Designing a minibinder against a Legionella phage-related protein

Target, a phage-related protein from Legionella (possibly a single domain): MYLRKILTAVFYRKPNGIEPVRAWLKLLSKSDKKIIGEDIREVEYHWPIGMPKVKYLDKKLWEVRSDVTENKTARIFFTTDKNNMILLHGLFKKSRKTPPKDLEIAHERKDNALKSGGG

Starting binder: DDEDEVQIKFMKLLAKFRYPNITPEELAKKFIEFFGEDSYKKFMKSKGLKSPESLYKLILKAAKQ

Co-folded model of the target and the binder:
Amino acid sequence: MYLRKILTAVFYRKPNGIEPVRAWLKLLSKSDKKIIGEDIREVEYHWPIGMPKVKYLDKKLWEVRSDVTENKTARIFFTTDKNNMILLHGLFKKSRKTPPKDLEIAHERKDNALKSGGG
Amino acid sequence: DDEDEVQIKFMKLLAKFRYPNITPEELAKKFIEFFGEDSYKKFMKSKGLKSPESLYKLILKAAKQ
Repeated sequence: MYLRKILTAVFYRKPNGIEPVRAWLKLLSKSDKKIIGEDIREVEYHWPIGMPKVKYLDKKLWEVRSDVTENKTARIFFTTDKNNMILLHGLFKKSRKTPPKDLEIAHERKDNALKSGGG
Repeated sequence: DDEDEVQIKFMKLLAKFRYPNITPEELAKKFIEFFGEDSYKKFMKSKGLKSPESLYKLILKAAKQ
């Protein structure tokens, strides 16, 4: 028996062509990118998955958390559409709660992604 | 697609791939584990459900049979 990918991670793309999560990942160290990539892959192959790796927030918004180097936690917001895991916004943890601005960005991008990809 | 449909789909997949022999009580516990108790109460109220058995029926025994 072989593992089947349940979701495929894709980058949300803004109208101007920029993919914010891809750009954010390029700023990170090789080690941090590797850890985050492995956690995203875990979601792809083992969906549905929950705490501590993935948290449902509300209104089709999910968050994957990666404990990376230097005692940092990366938070990457995503939504699902069909078999896609659409990566919307990434940040490092600065508090226990997600900052309101980052939630607004994630929800706006989610709404845009689901509008254009809605079937 | 409202939040209820996200939760139903998630719970169907969870039972199918992780817990094929899940009981009604265990399904309710898993719902709370993944979405929180407030979300569970809201879901149950919105669907008019009063017991783990009714939740189980909605999620796993729906009229597709």

All structures are computed, and each mutation's effect is inferred from a predicted interface rather than measured.

Before the binder mutations L13Y/F17I/F35E go on an order sheet, are they predicted to hurt binding? Yes, it suffers. Neither this variant nor the starting binder docks convincingly, so contacts cannot explain why. The start remains the baseline, the best design so far.

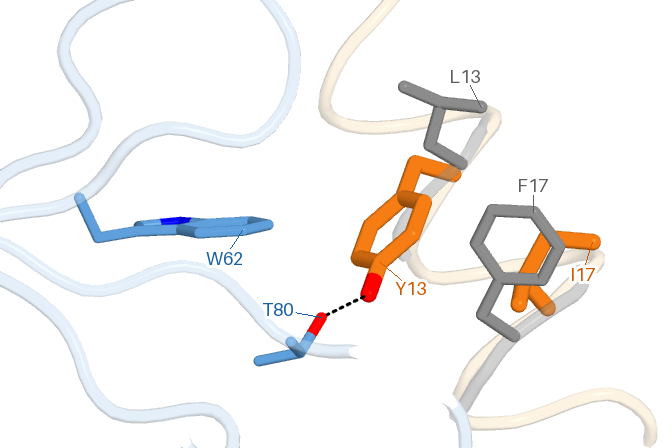
L13Y/F17I near target Trp62 and Thr80, with the old binder laid onto the new pose, old side chains gray, new ones orange and target residues blue. Dashes in these pictures mark polar contacts in a single prediction; the text counts only contacts that most of the models share.

Is the binder expected to bind better or worse after E3Y/F34R/F35Y? Worse. A first-helix glutamate turns aromatic and neighboring second-helix phenylalanines become more polar, but no dependable pose emerges.

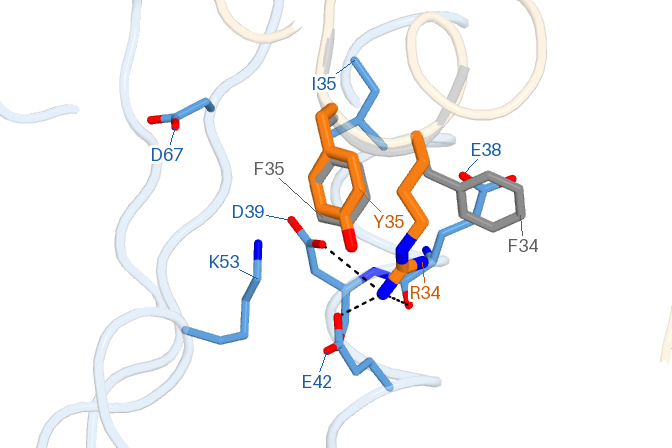
F34R/F35Y near target Glu38, Asp39, Glu42 and Lys53, with the old binder laid onto the new pose.

Would F10I/F35W count as affinity-maturing? No, predicted affinity erodes. One aromatic ring is removed and another enlarged, and the binder's placement stays uncertain.

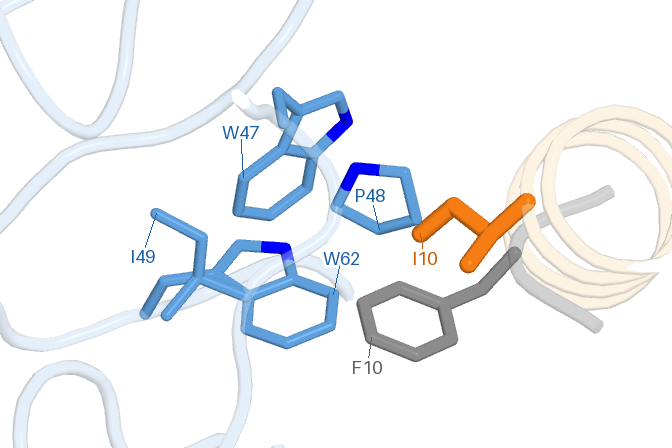
F10I near target Trp47, Pro48, Ile49 and Trp62.

Is D2E predicted to hurt binding? No, it is essentially neutral. The side chain lengthens but keeps its charge, docking remains unresolved, and the baseline stands.

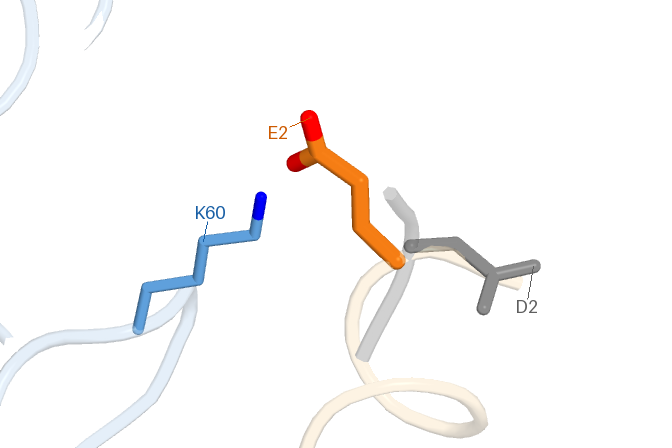
D2E near target Lys60.

Should binding be better or worse after E3Y/L14A? Worse, the prediction says. Without a reliable pose, neither the added ring nor the shortened leucine can be singled out.

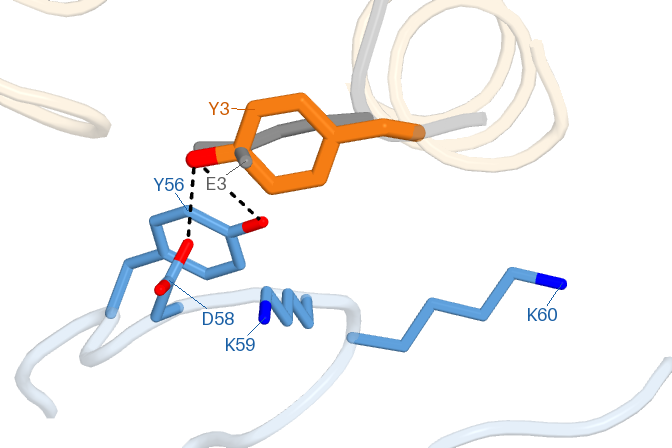
E3Y near target Tyr56, Asp58, Lys59 and Lys60.

Would R18G mature affinity? No, computed affinity falls. Glycine removes a charged side chain and tends to destabilize helices, though there are no trustworthy contacts to interpret.

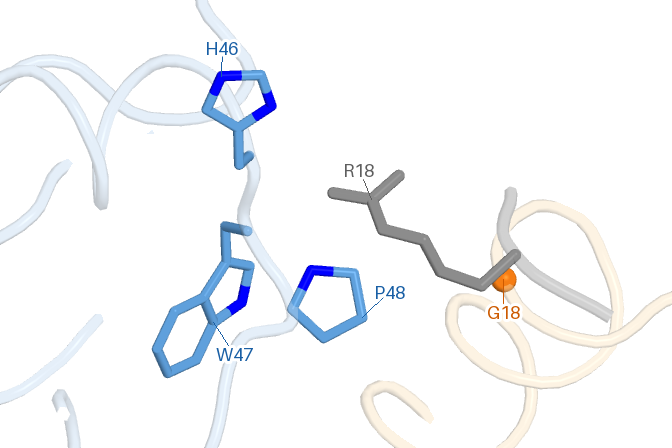
R18G near target His46, Trp47 and Pro48.

Is R18I expected to harm binding? Yes, it declines, again without a settled pose. Since isoleucine and glycine both lose ground, arginine's reach or polarity may matter here.

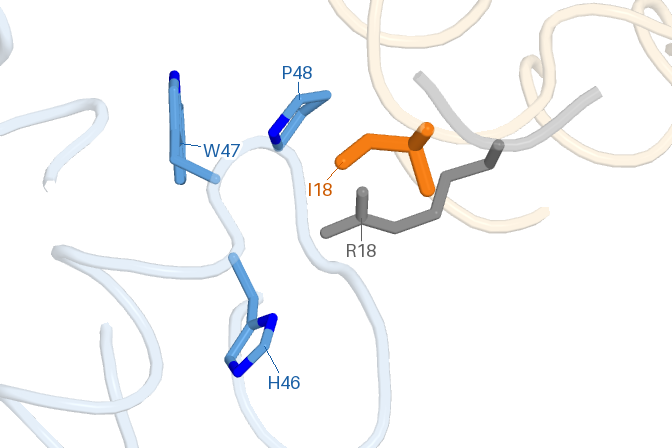
R18I near target His46, Trp47 and Pro48.

Does predicted binding get better or worse with E3D? Far better, and this becomes the baseline. A well-defined pose appears, with binder Asp3 lying against target Tyr56 and Asp58 and hydrogen bonding to Tyr56 and the Lys59 backbone. The shorter side chain probably holds its carboxylate at a suitable distance from these partners.

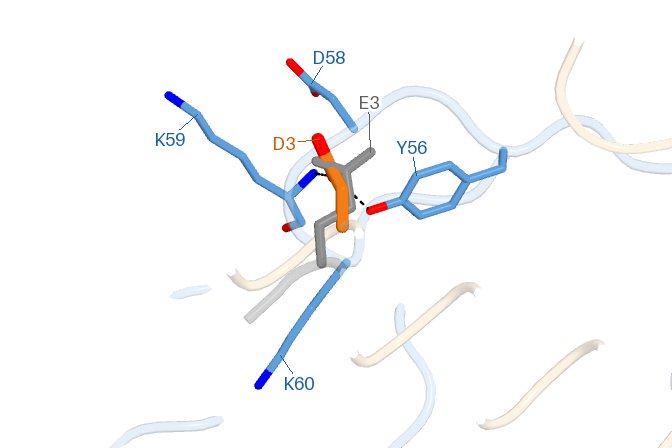
E3D near target Tyr56, Asp58, Lys59 and Lys60.

Would F10Y be an affinity-maturing mutation? No, predicted affinity drops sharply. Binder Phe10 nestles against target Trp47, Pro48 and Trp62, whereas the tyrosine variant loses its defined pose. The added hydroxyl may be hard to accommodate in this particular baseline.

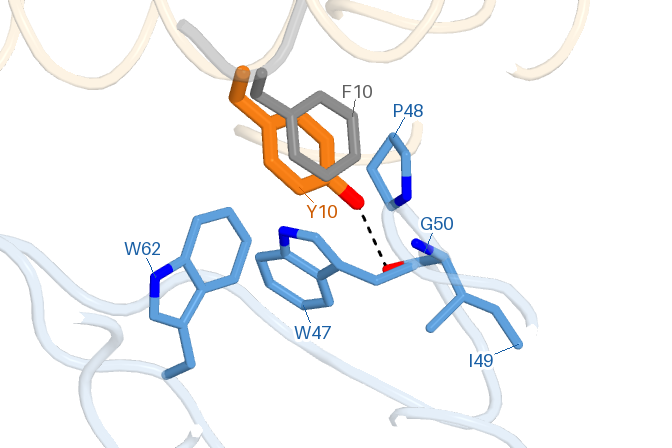
F10Y near target Trp47, Pro48, Ile49, Gly50 and Trp62.

Does L13M hurt modelled binding? Yes. Binder Leu13 rests against target Pro48, and methionine reaches target Trp47 as well, but binder Phe17 loses touch with target Ile6. The local gain may not cover that loss.

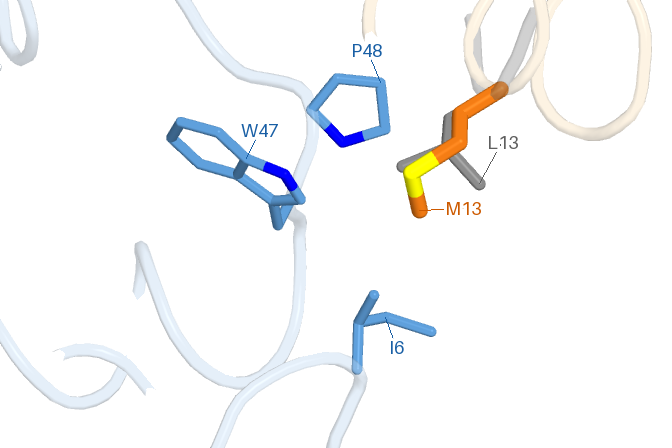
L13M near target Ile6, Trp47 and Pro48.

Is binding expected to be better or worse after V6A? Much worse. Binder Val6 fits among target Tyr56, Lys60 and Trp62, and with alanine the docking becomes uncertain. A lone methyl group is probably too small for this space.

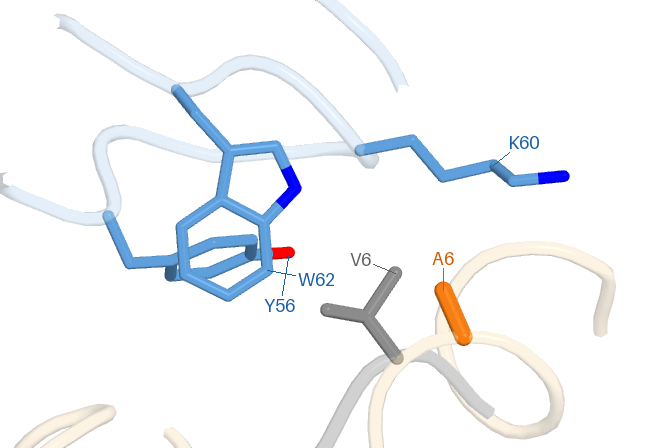
V6A near target Tyr56, Lys60 and Trp62.

Would F17R mature affinity? Yes, predicted affinity rises, giving a new baseline. Binder Arg17 keeps phenylalanine's contact with target Ile6 and adds a hydrogen bond to the target's Trp47 backbone. Arginine plausibly suits the spot because it combines a nonpolar stem with a donor at its tip.

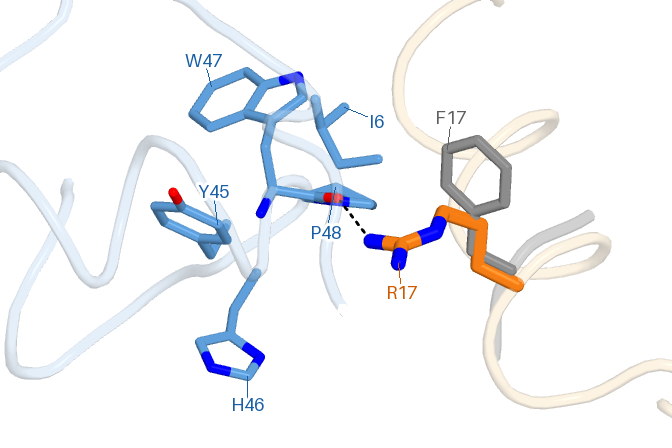
F17R near target Ile6, Tyr45, His46, Trp47 and Pro48.

Before R17N/F35K is ordered, is it predicted to hurt binding? Yes, severely, and no reliable pose survives. Asparagine may be too short to reproduce binder Arg17's contacts, while lysine puts a charge where binder Phe35 meets target Tyr56 and Trp62. Either or both could be responsible.

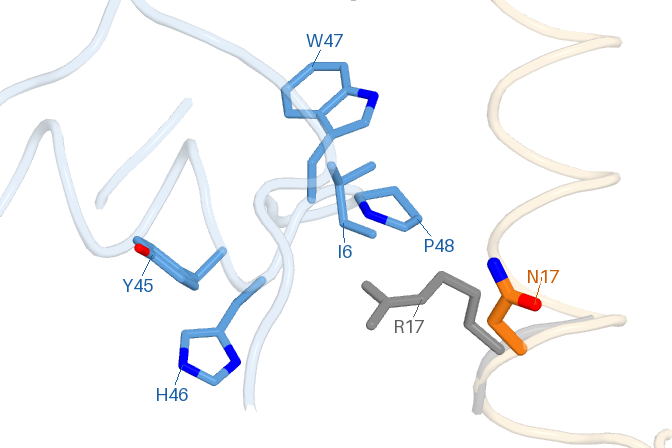
R17N near target Ile6, His46 and Trp47, with the variant laid onto the earlier design's pose.

Should the binder bind better or worse after D3E/V6W/K9W? Far worse in the prediction, with no clear docking. Position 3 reverts to the less favored glutamate, and tryptophan may overcrowd the space binder Val6 fills. Binder Lys9 only grazes target Lys82 beforehand. The separate effects cannot be untangled.

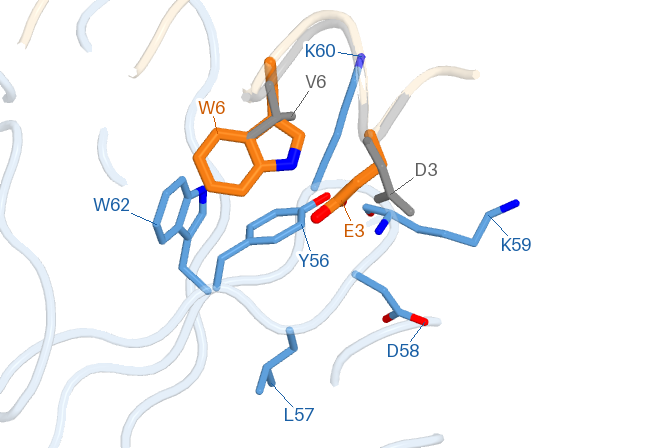
D3E/V6W near target Tyr56, Lys59, Lys60 and Trp62, with the variant laid onto the earlier design's pose.

Would F10Y/F34Q be considered affinity-maturing? Yes, computed affinity improves, and both mutations join the baseline. Binder Tyr10 retains the ring contacts with target Trp47, Pro48 and Trp62 and hydrogen bonds to the target's Ile49 backbone. On the second helix, binder Gln34 gives up phenylalanine's contact with target Ile49, stays against Gly50, and hydrogen bonds to the Met51 and Val54 backbones.

F10Y alone was strongly unfavorable earlier, so context matters. Removing the binder's Phe34 ring may make room for the hydroxyl near target Ile49, but binder Arg17 is also present now, and neither new mutation can take sole credit.

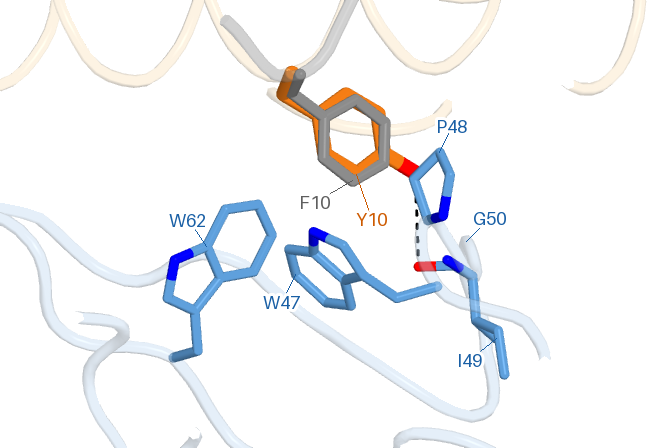
F10Y near target Trp47, Pro48, Ile49, Gly50 and Trp62.

Is D2E/D4V/I8F expected to hurt binding? No, it helps, and the mutations are carried forward. Binder position 2 shifts from target Lys60 to Lys59, keeping an acid near a lysine, and binder Arg18 gains contact with target Pro48. Positions 4 and 8 have no consistent target contact before or after, and D2E alone was neutral in the starting binder, so the source of the gain is unclear.

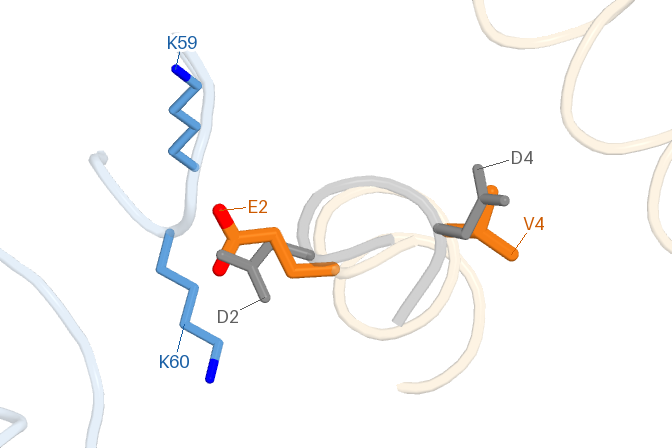
D2E/D4V near target Lys59 and Lys60.

Is predicted binding better or worse after E2F/Y10L/R18E? Far worse, and the pose is no longer dependable. The binder loses its acid beside target Lys59 and its central ring, with the hydroxyl that bonds to target Ile49. Glutamate also cannot donate the hydrogen bonds that binder Arg18 makes to the target's His46 and Pro48 backbones. Any of these losses could contribute.

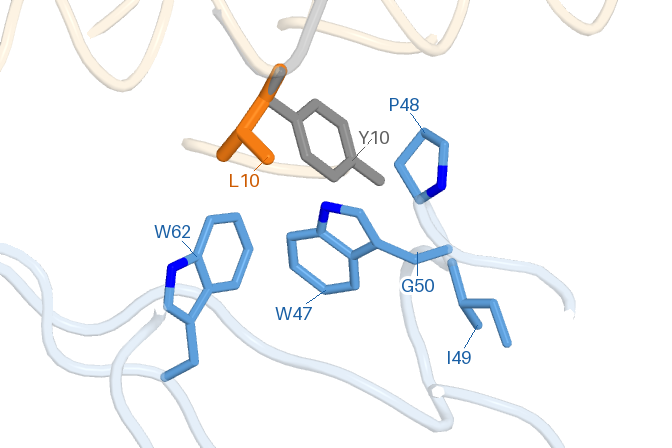
Y10L near target Trp47, Pro48, Ile49 and Trp62, with the variant laid onto the earlier design's pose.

The best design overall carries D2E/E3D/D4V/I8F/F10Y/F17R/F34Q. It has a confidently modelled interface and is predicted to bind far better than the start.

Final binder: DEDVEVQFKYMKLLAKRRYPNITPEELAKKFIEQFGEDSYKKFMKSKGLKSPESLYKLILKAAKQ

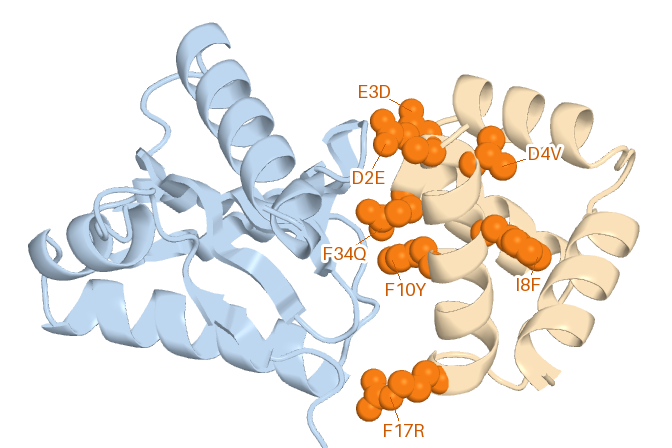
The whole final complex, with the target pale blue, the binder pale orange and side chains that differ from the start as orange spheres.

For this target, the predictions favor a nonpolar center bordered by hydrogen bonds, mostly to the target's backbone. On the binder's first helix, they favor a short acid at position 3 for target Tyr56 and Lys59, valine at 6 against target Tyr56, Lys60 and Trp62, and an aromatic ring at 10 against target Trp47, Pro48 and Trp62. Binder Leu13 and Leu14 cover target Pro48, while arginines at 17 and 18 reach the backbone from target His46 to Pro48. On the second helix, binder Gln34 bonds to target Met51 and Val54, and binder Phe35 covers target Tyr56 and Trp62.

The predictions disfavor glutamate at binder position 3, alanine at 6, methionine at 13, and glycine or isoleucine at 18. Tyrosine at 10 is favored only in the company of binder Gln34 and Arg17. Tryptophan at 6, a nonaromatic residue at 10, asparagine at 17, glutamate at 18 and replacements for binder Phe35 also look risky, though each was tried only alongside other mutations.